Client: The target is an ArsR/SmtB family transcription factor from Francisella: MKEELFDKKYNDITLLSKALSHPARIMILETLLQEEECVGDLVKRLPLAQATISQHLKELNKIGLLCMKVQGKKNFYCINKKRFNKLYEIFSNSLDDILNK

The starting minibinder is: SSSPALQLLRAAVIPWAGVELLGRPGAGRRIQRVVERIQRADTDEEIEAAVEEIAKELSPETAEKIRSIMRELLARRNS

Predicted starting complex, target first:
């Protein structure tokens, strides 16, 4: 139990760090902070292949940093600010627990 | 394959700095610099230098959080 709790909290701590540690994901996040975008528009704006953008969008979406809405035939992504703040809170609490604070 | 303490420091520094910098102009370049600095640092001296450079770009509150966790984790690493 103690080891399982430690491993879970370590993983919680690394969630945001992993998300922010790839230049491609930082470029996508910075773009989405300005406006919501579909994959096709991200491909036009970023020096990244479509497959790369799609893979990183999937990774960011999996951890809850994005929201998606369908508009016509396109899927648009935006920053899920409420979920981002929640993940940051979880990160902070897990780190405090590991450090016994 | 770095020490557990260094892995934890990197895991804490990047979100603390990244969240603050993500809201500022030039976020992509600033965050990439933070990541590169903390991931390259391995010796105690390199870690202290990297944290100091990162902290200079941040609010006093965030800078102190990062300095405090650095000191704590380096103390655990060396005990």
């Amino acid at each position: 139990m103690k080891e399982e709790l430690f491993d879970k909290k370590y993983n919680d701590i690394t969630l945001l760090s992993k998300a922010l540690s790839h230049p491609a994901r930082i470029m996508i996040l910075e773009t989405l902070l300005q406006e919501e975008e579909c994959v096709g528009d991200l491909v036009k704006r970023l020096p990244l292949a479509q497959a790369t953008i799609s893979q990183h969008l999937k990774e960011l979406n999996k951890i809850g940093l994005l929201c998606m809405k369908v508009q016509g035939k396109k899927n648009f992504y935006c920053i899920n600010k409420k979920r981002f703040n929640k993940l940051y809170e979880i990160f902070s609490n897990s780190l405090d627990d590991i450090l016994n604070k | 394959s770095s020490s557990p303490a260094l892995q934890l420091l990197r895991a804490a520094v990047i979100p603390w700095a990244g969240v603050e910098l993500l809201g500022r102009p030039g976020a992509g370049r600033r965050i990439q610099r933070v990541v590169e600095r903390i991931q390259r640092a391995d010796t105690d001296e390199e870690i202290e230098a990297a944290v100091e450079e990162i902290a200079k770009e941040l609010s006093p509150e965030t800078a102190e959080k990062i300095r405090s966790i650095m000191r704590e984790l380096l103390a655990r690493r060396n005990s």

Consultant: Every structure and binding effect we discuss is a computer prediction, not a measurement.

Client: In the first trial, would G28K hurt how this binder sticks? G28, in binder helix 2, hydrogen-bonds through its backbone to target E30.

Consultant: Yes, it's predicted to hurt. The variant has no reliable docking position, perhaps because a long, charged lysine cannot fit where glycine lets the backbone approach closely. The starting design remains the incumbent, our best so far.

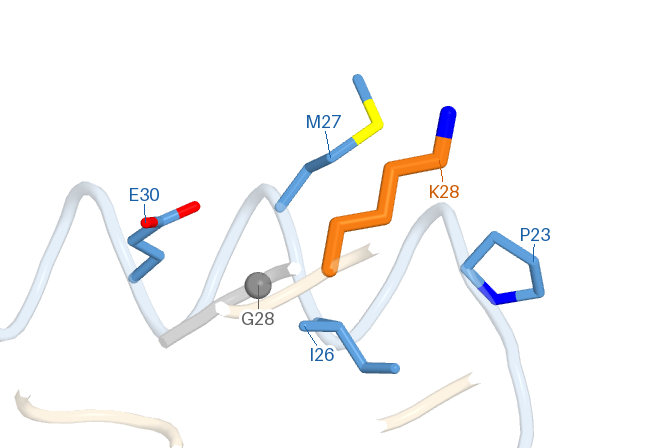
G28K near target P23, I26, M27 and E30, with the old side chain gray, the new one orange and target residues blue. Each close-up shows one of several predicted models, with close polar atoms joined by dashes; the discussion ignores those that don't recur across predictions.

Client: Could you assess whether I69T makes a better or a worse binder? I69, in helix 4, rests against target L95 and L99.

Consultant: A better binder, by prediction, and the new incumbent. Threonine only grazes L99, and binder E72 loses its salt bridge to target K101. However, binder L8 reaches target I98, L73 meets target L99, and R76 hydrogen-bonds to the target backbone at I98. The smaller residue may let its neighbors settle closer.

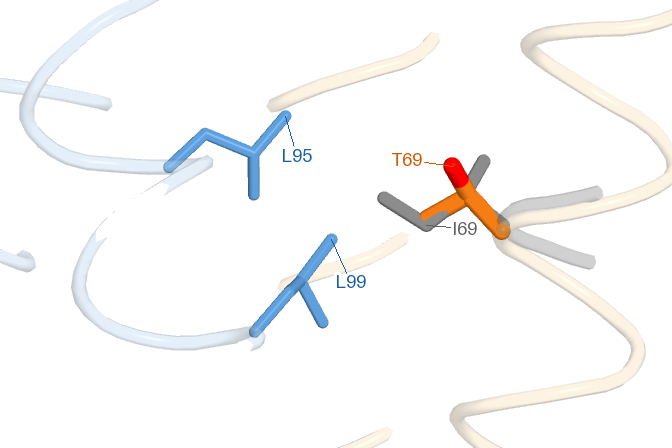
I69T beside target L95 and L99.

Client: K65, also in helix 4, just brushes target Y88. Which is predicted to bind more tightly, the K65Q variant or the incumbent?

Consultant: The incumbent, by a large predicted margin. The variant finds no convincing placement on the target. So faint an original contact doesn't explain that loss.

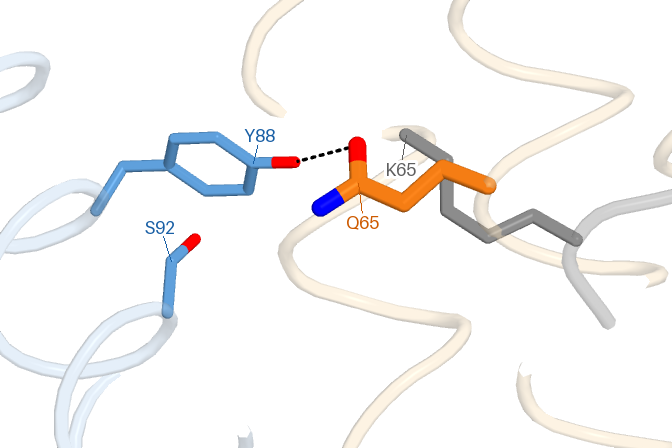
K65Q near target Y88 and S92.

Client: What consequence do Q7E and V35L together have for binding? Q7, in helix 1, lies against target Y10, and V35, in helix 2, against target S21.

Consultant: Predicted binding becomes much weaker, so the pair is dropped. Neither new residue keeps a stable contact. Binder L8, A12 and A27 lose target I98, L95 and E30 respectively, despite gains such as a hydrogen bond from binder S68 to target K101. The binder seems to shift, but neither substitution can be singled out.

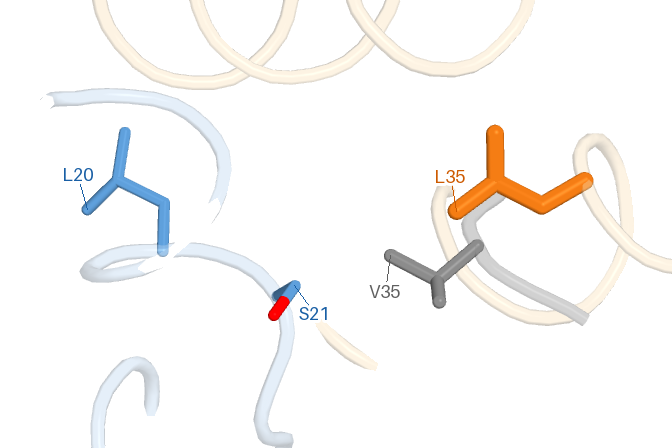
V35L near target L20 and S21.

Client: Would Q7E with G28A hurt? In the incumbent, Q7 touches target Y10 and the G28 backbone bonds to target E30.

Consultant: No, it's expected to help, actually, and both are carried forward. E7 only skims Y10, while A28 exchanges the hydrogen bond for contact with target I26 and M27. A methyl group plausibly suits that nonpolar patch, and alanine favors a helix, though this trial can't divide the credit.

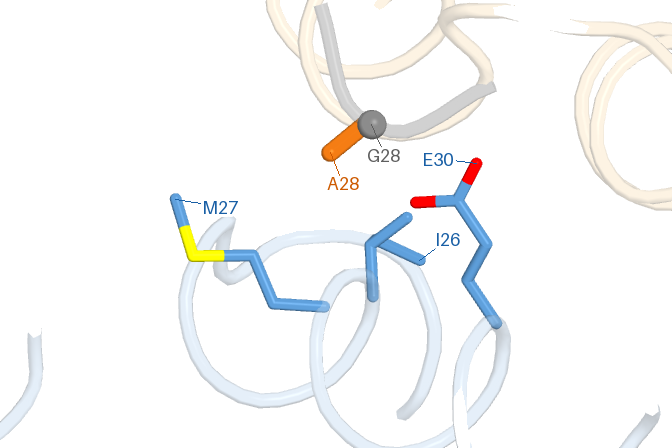
G28A with target I26, M27 and E30.

Client: Do P15V, I31M and V35L together make a better or a worse binder? P15, in helix 1, contacts target L16, S17 and F91. In helix 2, I31 contacts target I26, and V35 target S21.

Consultant: A better one in the predictions, so all three join the incumbent. V15 keeps proline's partners and adds target Y88, M31 stays on I26, and L35 extends across target S21, H22 and P23. Binder W16 gains a hydrogen bond to Y88 and L22 reaches target L29, although contacts with target Y10 and L95 thin out. Fuller nonpolar packing may explain the gain. V35L was also in an earlier losing pair, so its setting appears to matter.

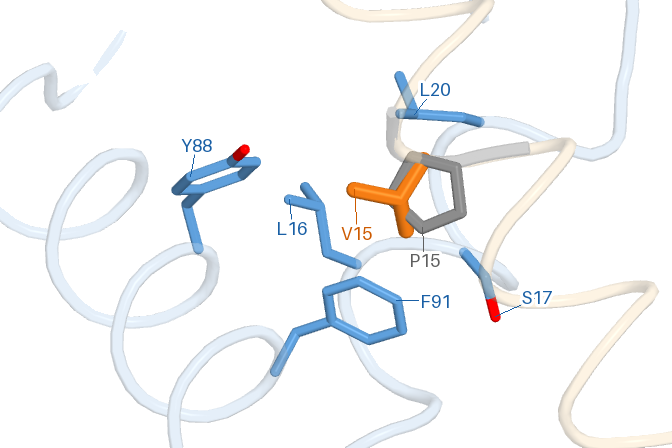
P15V among target L16, S17, L20, Y88 and F91.

Client: Compare a variant carrying L8M, L22Q and R76H with the incumbent: which is expected to bind more tightly? In helix 1, L8 touches target I13, L95 and I98, and L22 touches target L29, E30 and L33. R76, in helix 4, contacts target L99 and hydrogen-bonds to the backbone at I98 and L99.

Consultant: The incumbent is expected to, by far. The variant yields no trustworthy complex. Placing polar glutamine against target leucines is a plausible cost, but three contact sites change at once.

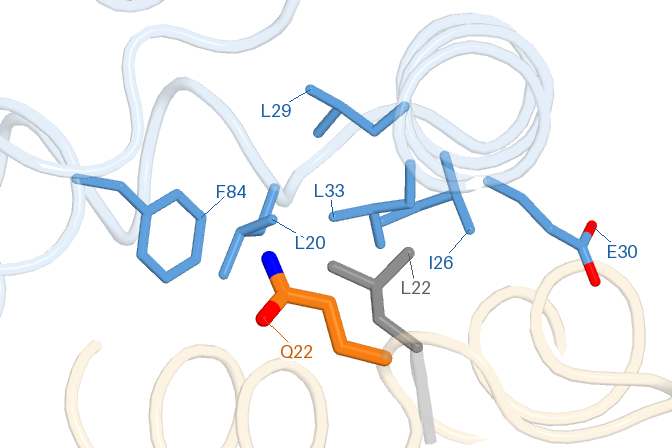
L22Q, with the variant laid onto the earlier design's pose, near target L20, I26, L29, E30, L33 and F84.

Client: What do V15M, K65M and R76V do to binding? V15 sits against target L16, S17, Y88 and F91, K65 grazes Y88, and R76 bonds to the target backbone at I98 and L99.

Consultant: Predicted binding is essentially unchanged, and the incumbent stays. M15 keeps valine's partners, M65 has no lasting contact, and V76 merely brushes L99. Binder A11 picks up target T14 and S17, while a few contacts elsewhere slip. Neither the lysine's charge nor the arginine's hydrogen bonds look indispensable, though compensation is possible.

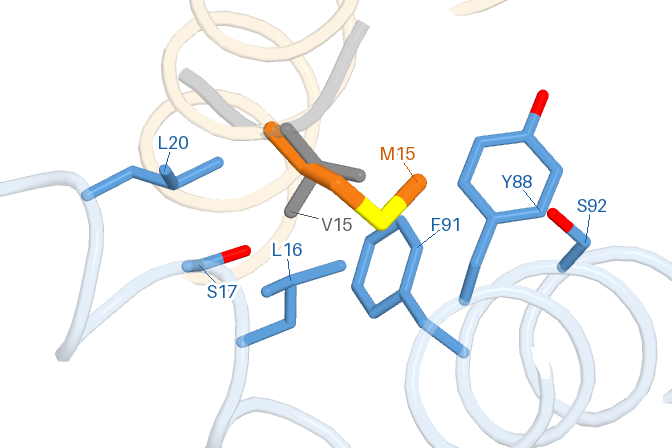
V15M among target L16, S17, L20, Y88, F91 and S92.

Client: Would A28G with L35S hurt? A28 meets target I26 and M27, and L35 covers target S21, H22 and P23.

Consultant: Yes, the pair is predicted to hurt and isn't kept. G28 regains its backbone bond to target E30, binder G26 adds another, and S35 bonds to the backbone of S21. These hydrogen bonds apparently don't repay the lost nonpolar contact, perhaps because water already satisfies those groups in the unbound proteins.

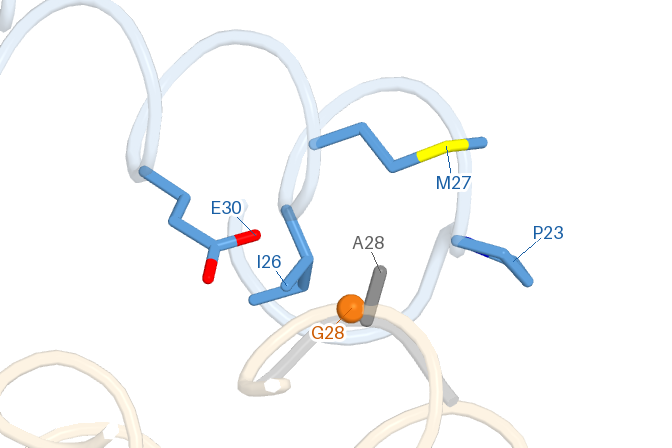
A28G near target P23, I26, M27 and E30.

Client: Is the binder better or worse with W16R, A28G and E72A? W16, in helix 1, lies against target Y88, F91 and L95 and hydrogen-bonds to Y88. A28 touches target I26 and M27. E72, in helix 4, contacts target L99 and again has its salt bridge to K101.

Consultant: Worse, as modelled, so the incumbent stands. R16 retains only F91, while G28 and A72 make just glancing contacts. I suspect the tryptophan loss, since a charged arginine is a poor substitute for a broad ring on this greasy surface, but it isn't isolated.

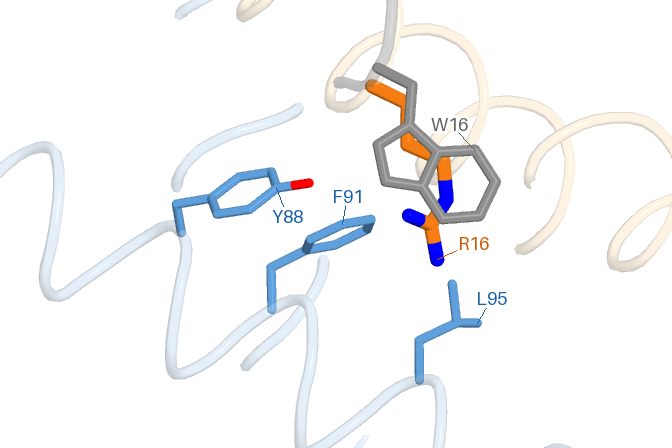
W16R against target Y88, F91 and L95.

Client: Which has the tighter predicted binding, the incumbent or a variant with L8M, I14L and E72T? L8 contacts target I13, L95 and I98; I14, in helix 1, target S17 and L20; and E72 target L99 and K101.

Consultant: The incumbent does, in the predictions. M8 trades I13 for target F91, L14 moves to target S21, and T72 keeps L99 without the salt bridge. Binder W16 also loses F91 and its hydrogen bond to target Y88. Reshaped side chains may unseat helix 1 even though they remain hydrophobic.

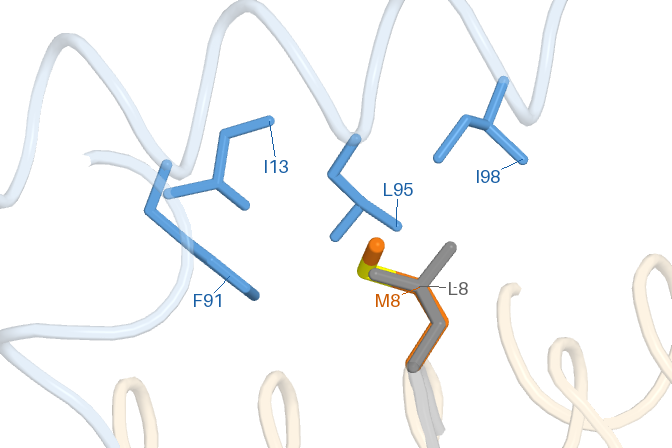
L8M among target I13, F91, L95 and I98.

Client: What consequence does E72T have alone, given E72's contact with target L99 and salt bridge to K101?

Consultant: None to speak of; computed binding is comparable, and the incumbent remains. T72 still touches L99, and binder T69 now does so more fully. The salt bridge looks dispensable, which points to L8M, I14L or their combination for the previous loss.

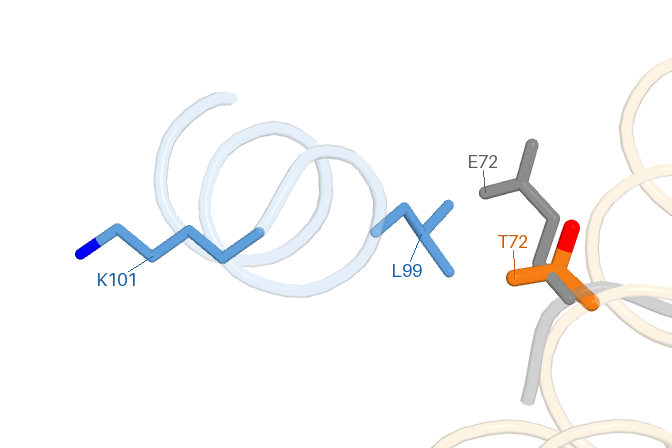
E72T beside target L99 and K101.

Client: Would L35V with S68W hurt? L35 spans target S21, H22 and P23, while S68, in helix 4, hardly reaches target K101.

Consultant: Yes, the prediction is weaker binding, so neither is adopted. V35 holds only S21, and W68 leans on target L99. Valine may be too short to cover its patch, or tryptophan may crowd helix 4's approach.

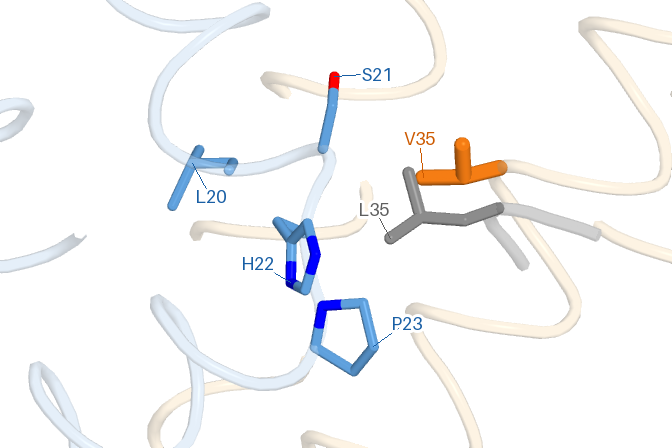
L35V near target L20, S21, H22 and P23.

Client: Could you assess A11T, A28G and A55V together? A11, in helix 1, grazes target S17 and F91, A28 contacts target I26 and M27, and A55, in helix 3, has no regular partner. Better or worse?

Consultant: Neither; it's predicted to stay comparable, leaving the incumbent in place. T11 meets S17 and F91 more fully, G28 makes only light contacts, V55 stays clear of the target, and binder L8 loses target I13. Glycine is tolerable here, which casts more suspicion on the substitutions accompanying A28G in earlier losses, unless T11 is compensating.

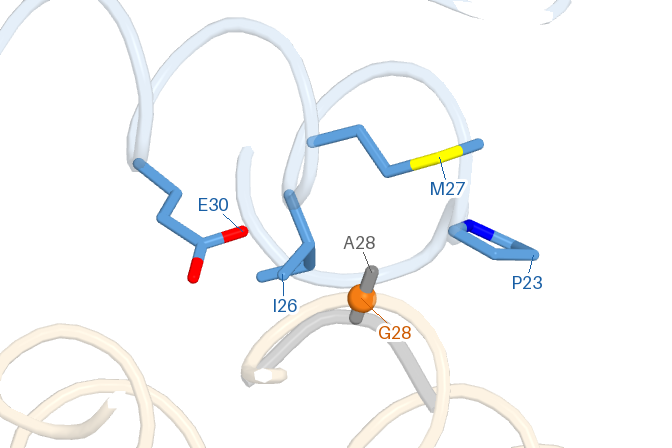
A28G beside target P23, I26, M27 and E30.

Client: Compare the incumbent with a variant bearing L8M, A12K and R24V. L8 touches target I13, L95 and I98; A12, in helix 1, target F91; and the loop residue R24 skims target E30. Which is predicted to bind more tightly?

Consultant: The incumbent, and the predicted gap is large. M8 keeps only L95, K12 lies against F91 and L95, and V24 still skims E30. Binder W16 loses L95 and its bond to target Y88, and L73 loses target L99. Lysine may intrude on the hydrophobic cluster. Every variant containing L8M has also fared worse, though it never appears alone.

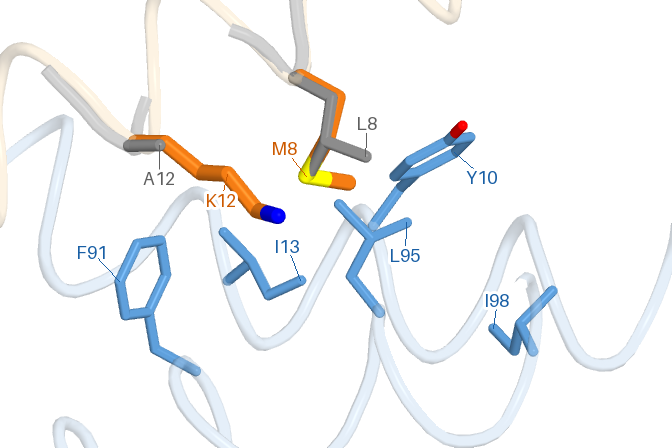
L8M and A12K near target Y10, I13, F91, L95 and I98.

Client: What consequence do V19L and A28S have? V19, in helix 1, rests on target F84 and Y88, and A28 on target I26 and M27.

Consultant: Binding is expected to stay about the same, so the incumbent holds. Both keep their partners, and S28 adds a hydrogen bond to the backbone of target P23. Leucine remains hydrophobic and serine remains small, which probably preserves the fit.

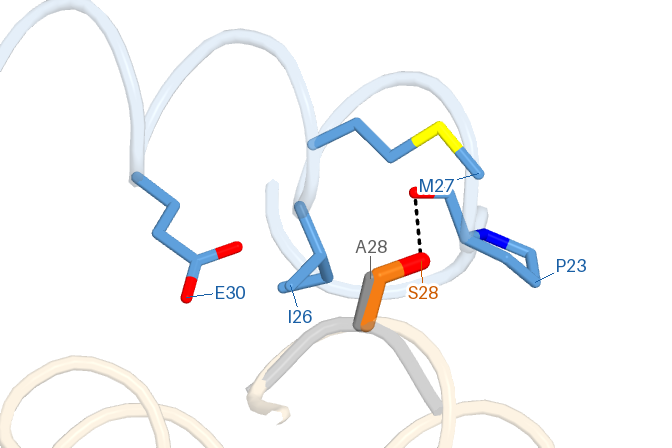
A28S with target P23, I26, M27 and E30.

Client: Would L35I, K65W and T69F hurt? L35 covers target S21, H22 and P23, K65 brushes target Y88, and T69 lightly touches target L95 and L99.

Consultant: Yes, they're predicted to hurt and aren't kept. I35 and W65 have much the same contacts as before. F69 presses against L95 and L99, but binder L73 loses L99. That echoes I69T, suggesting that bulk at 69 holds its neighbors away, though the other substitutions may contribute.

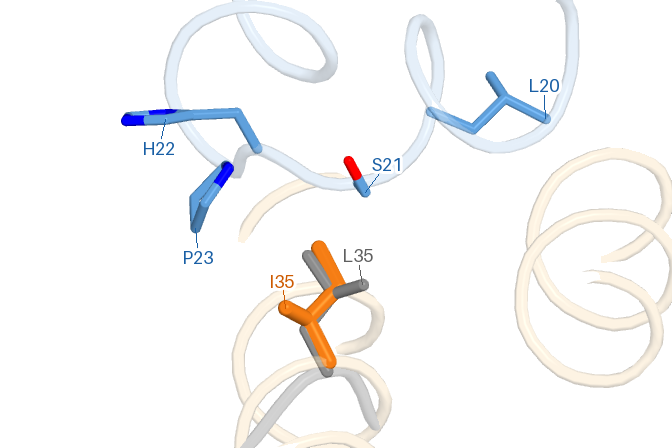
L35I near target L20, S21, H22 and P23.

Client: Which design is best overall?

Consultant: The one carrying Q7E, P15V, G28A, I31M, V35L and I69T. It has a confidently modelled interface and is predicted to bind far better than the start: SSSPALELLRAAVIVWAGVELLGRPGAARRMQRVLERIQRADTDEEIEAAVEEIAKELSPETAEKIRSTMRELLARRNS

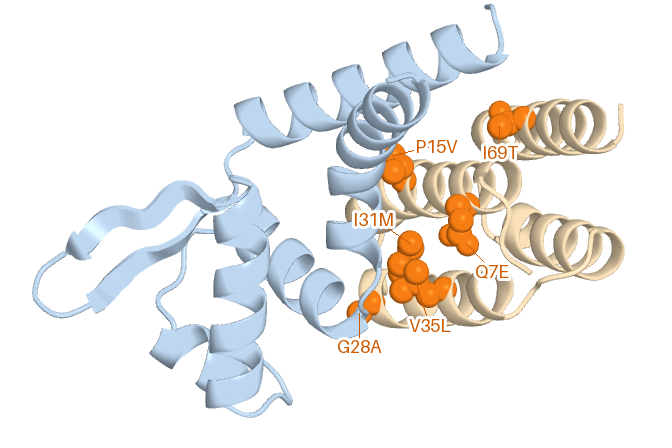
The final complex, with the target pale blue, the binder pale orange and side chains that differ from the start as orange spheres.

Client: So what does this target want from a binder?

Consultant: The predictions favor a well-fitted, largely hydrophobic face. On binder helix 1, that means leucine at 8 for target I13, L95 and I98, a small residue at 12, isoleucine at 14, and tryptophan at 16 against target Y88, F91 and L95. Valine or methionine suits 15, valine or leucine suits 19, and leucine at 22 meets target L29 and L33.

On helix 2, they favor a small residue at 28, methionine at 31 against target I26, and leucine at 35 across target S21 to P23, with the binder's A27 backbone bonding to target E30. On helix 4, compact threonine at 69 seems to let L73 and R76 reach target L99 and I98, while the salt bridge from 72 appears optional.

They disfavor lysine at 28 and glutamine at 65, each tested alone. Less certainly, because the evidence comes from combinations, avoid charged or polar side chains at 12, 16 and 22, methionine at 8, a shorter side chain at 35, and aromatic bulk at 68 or 69.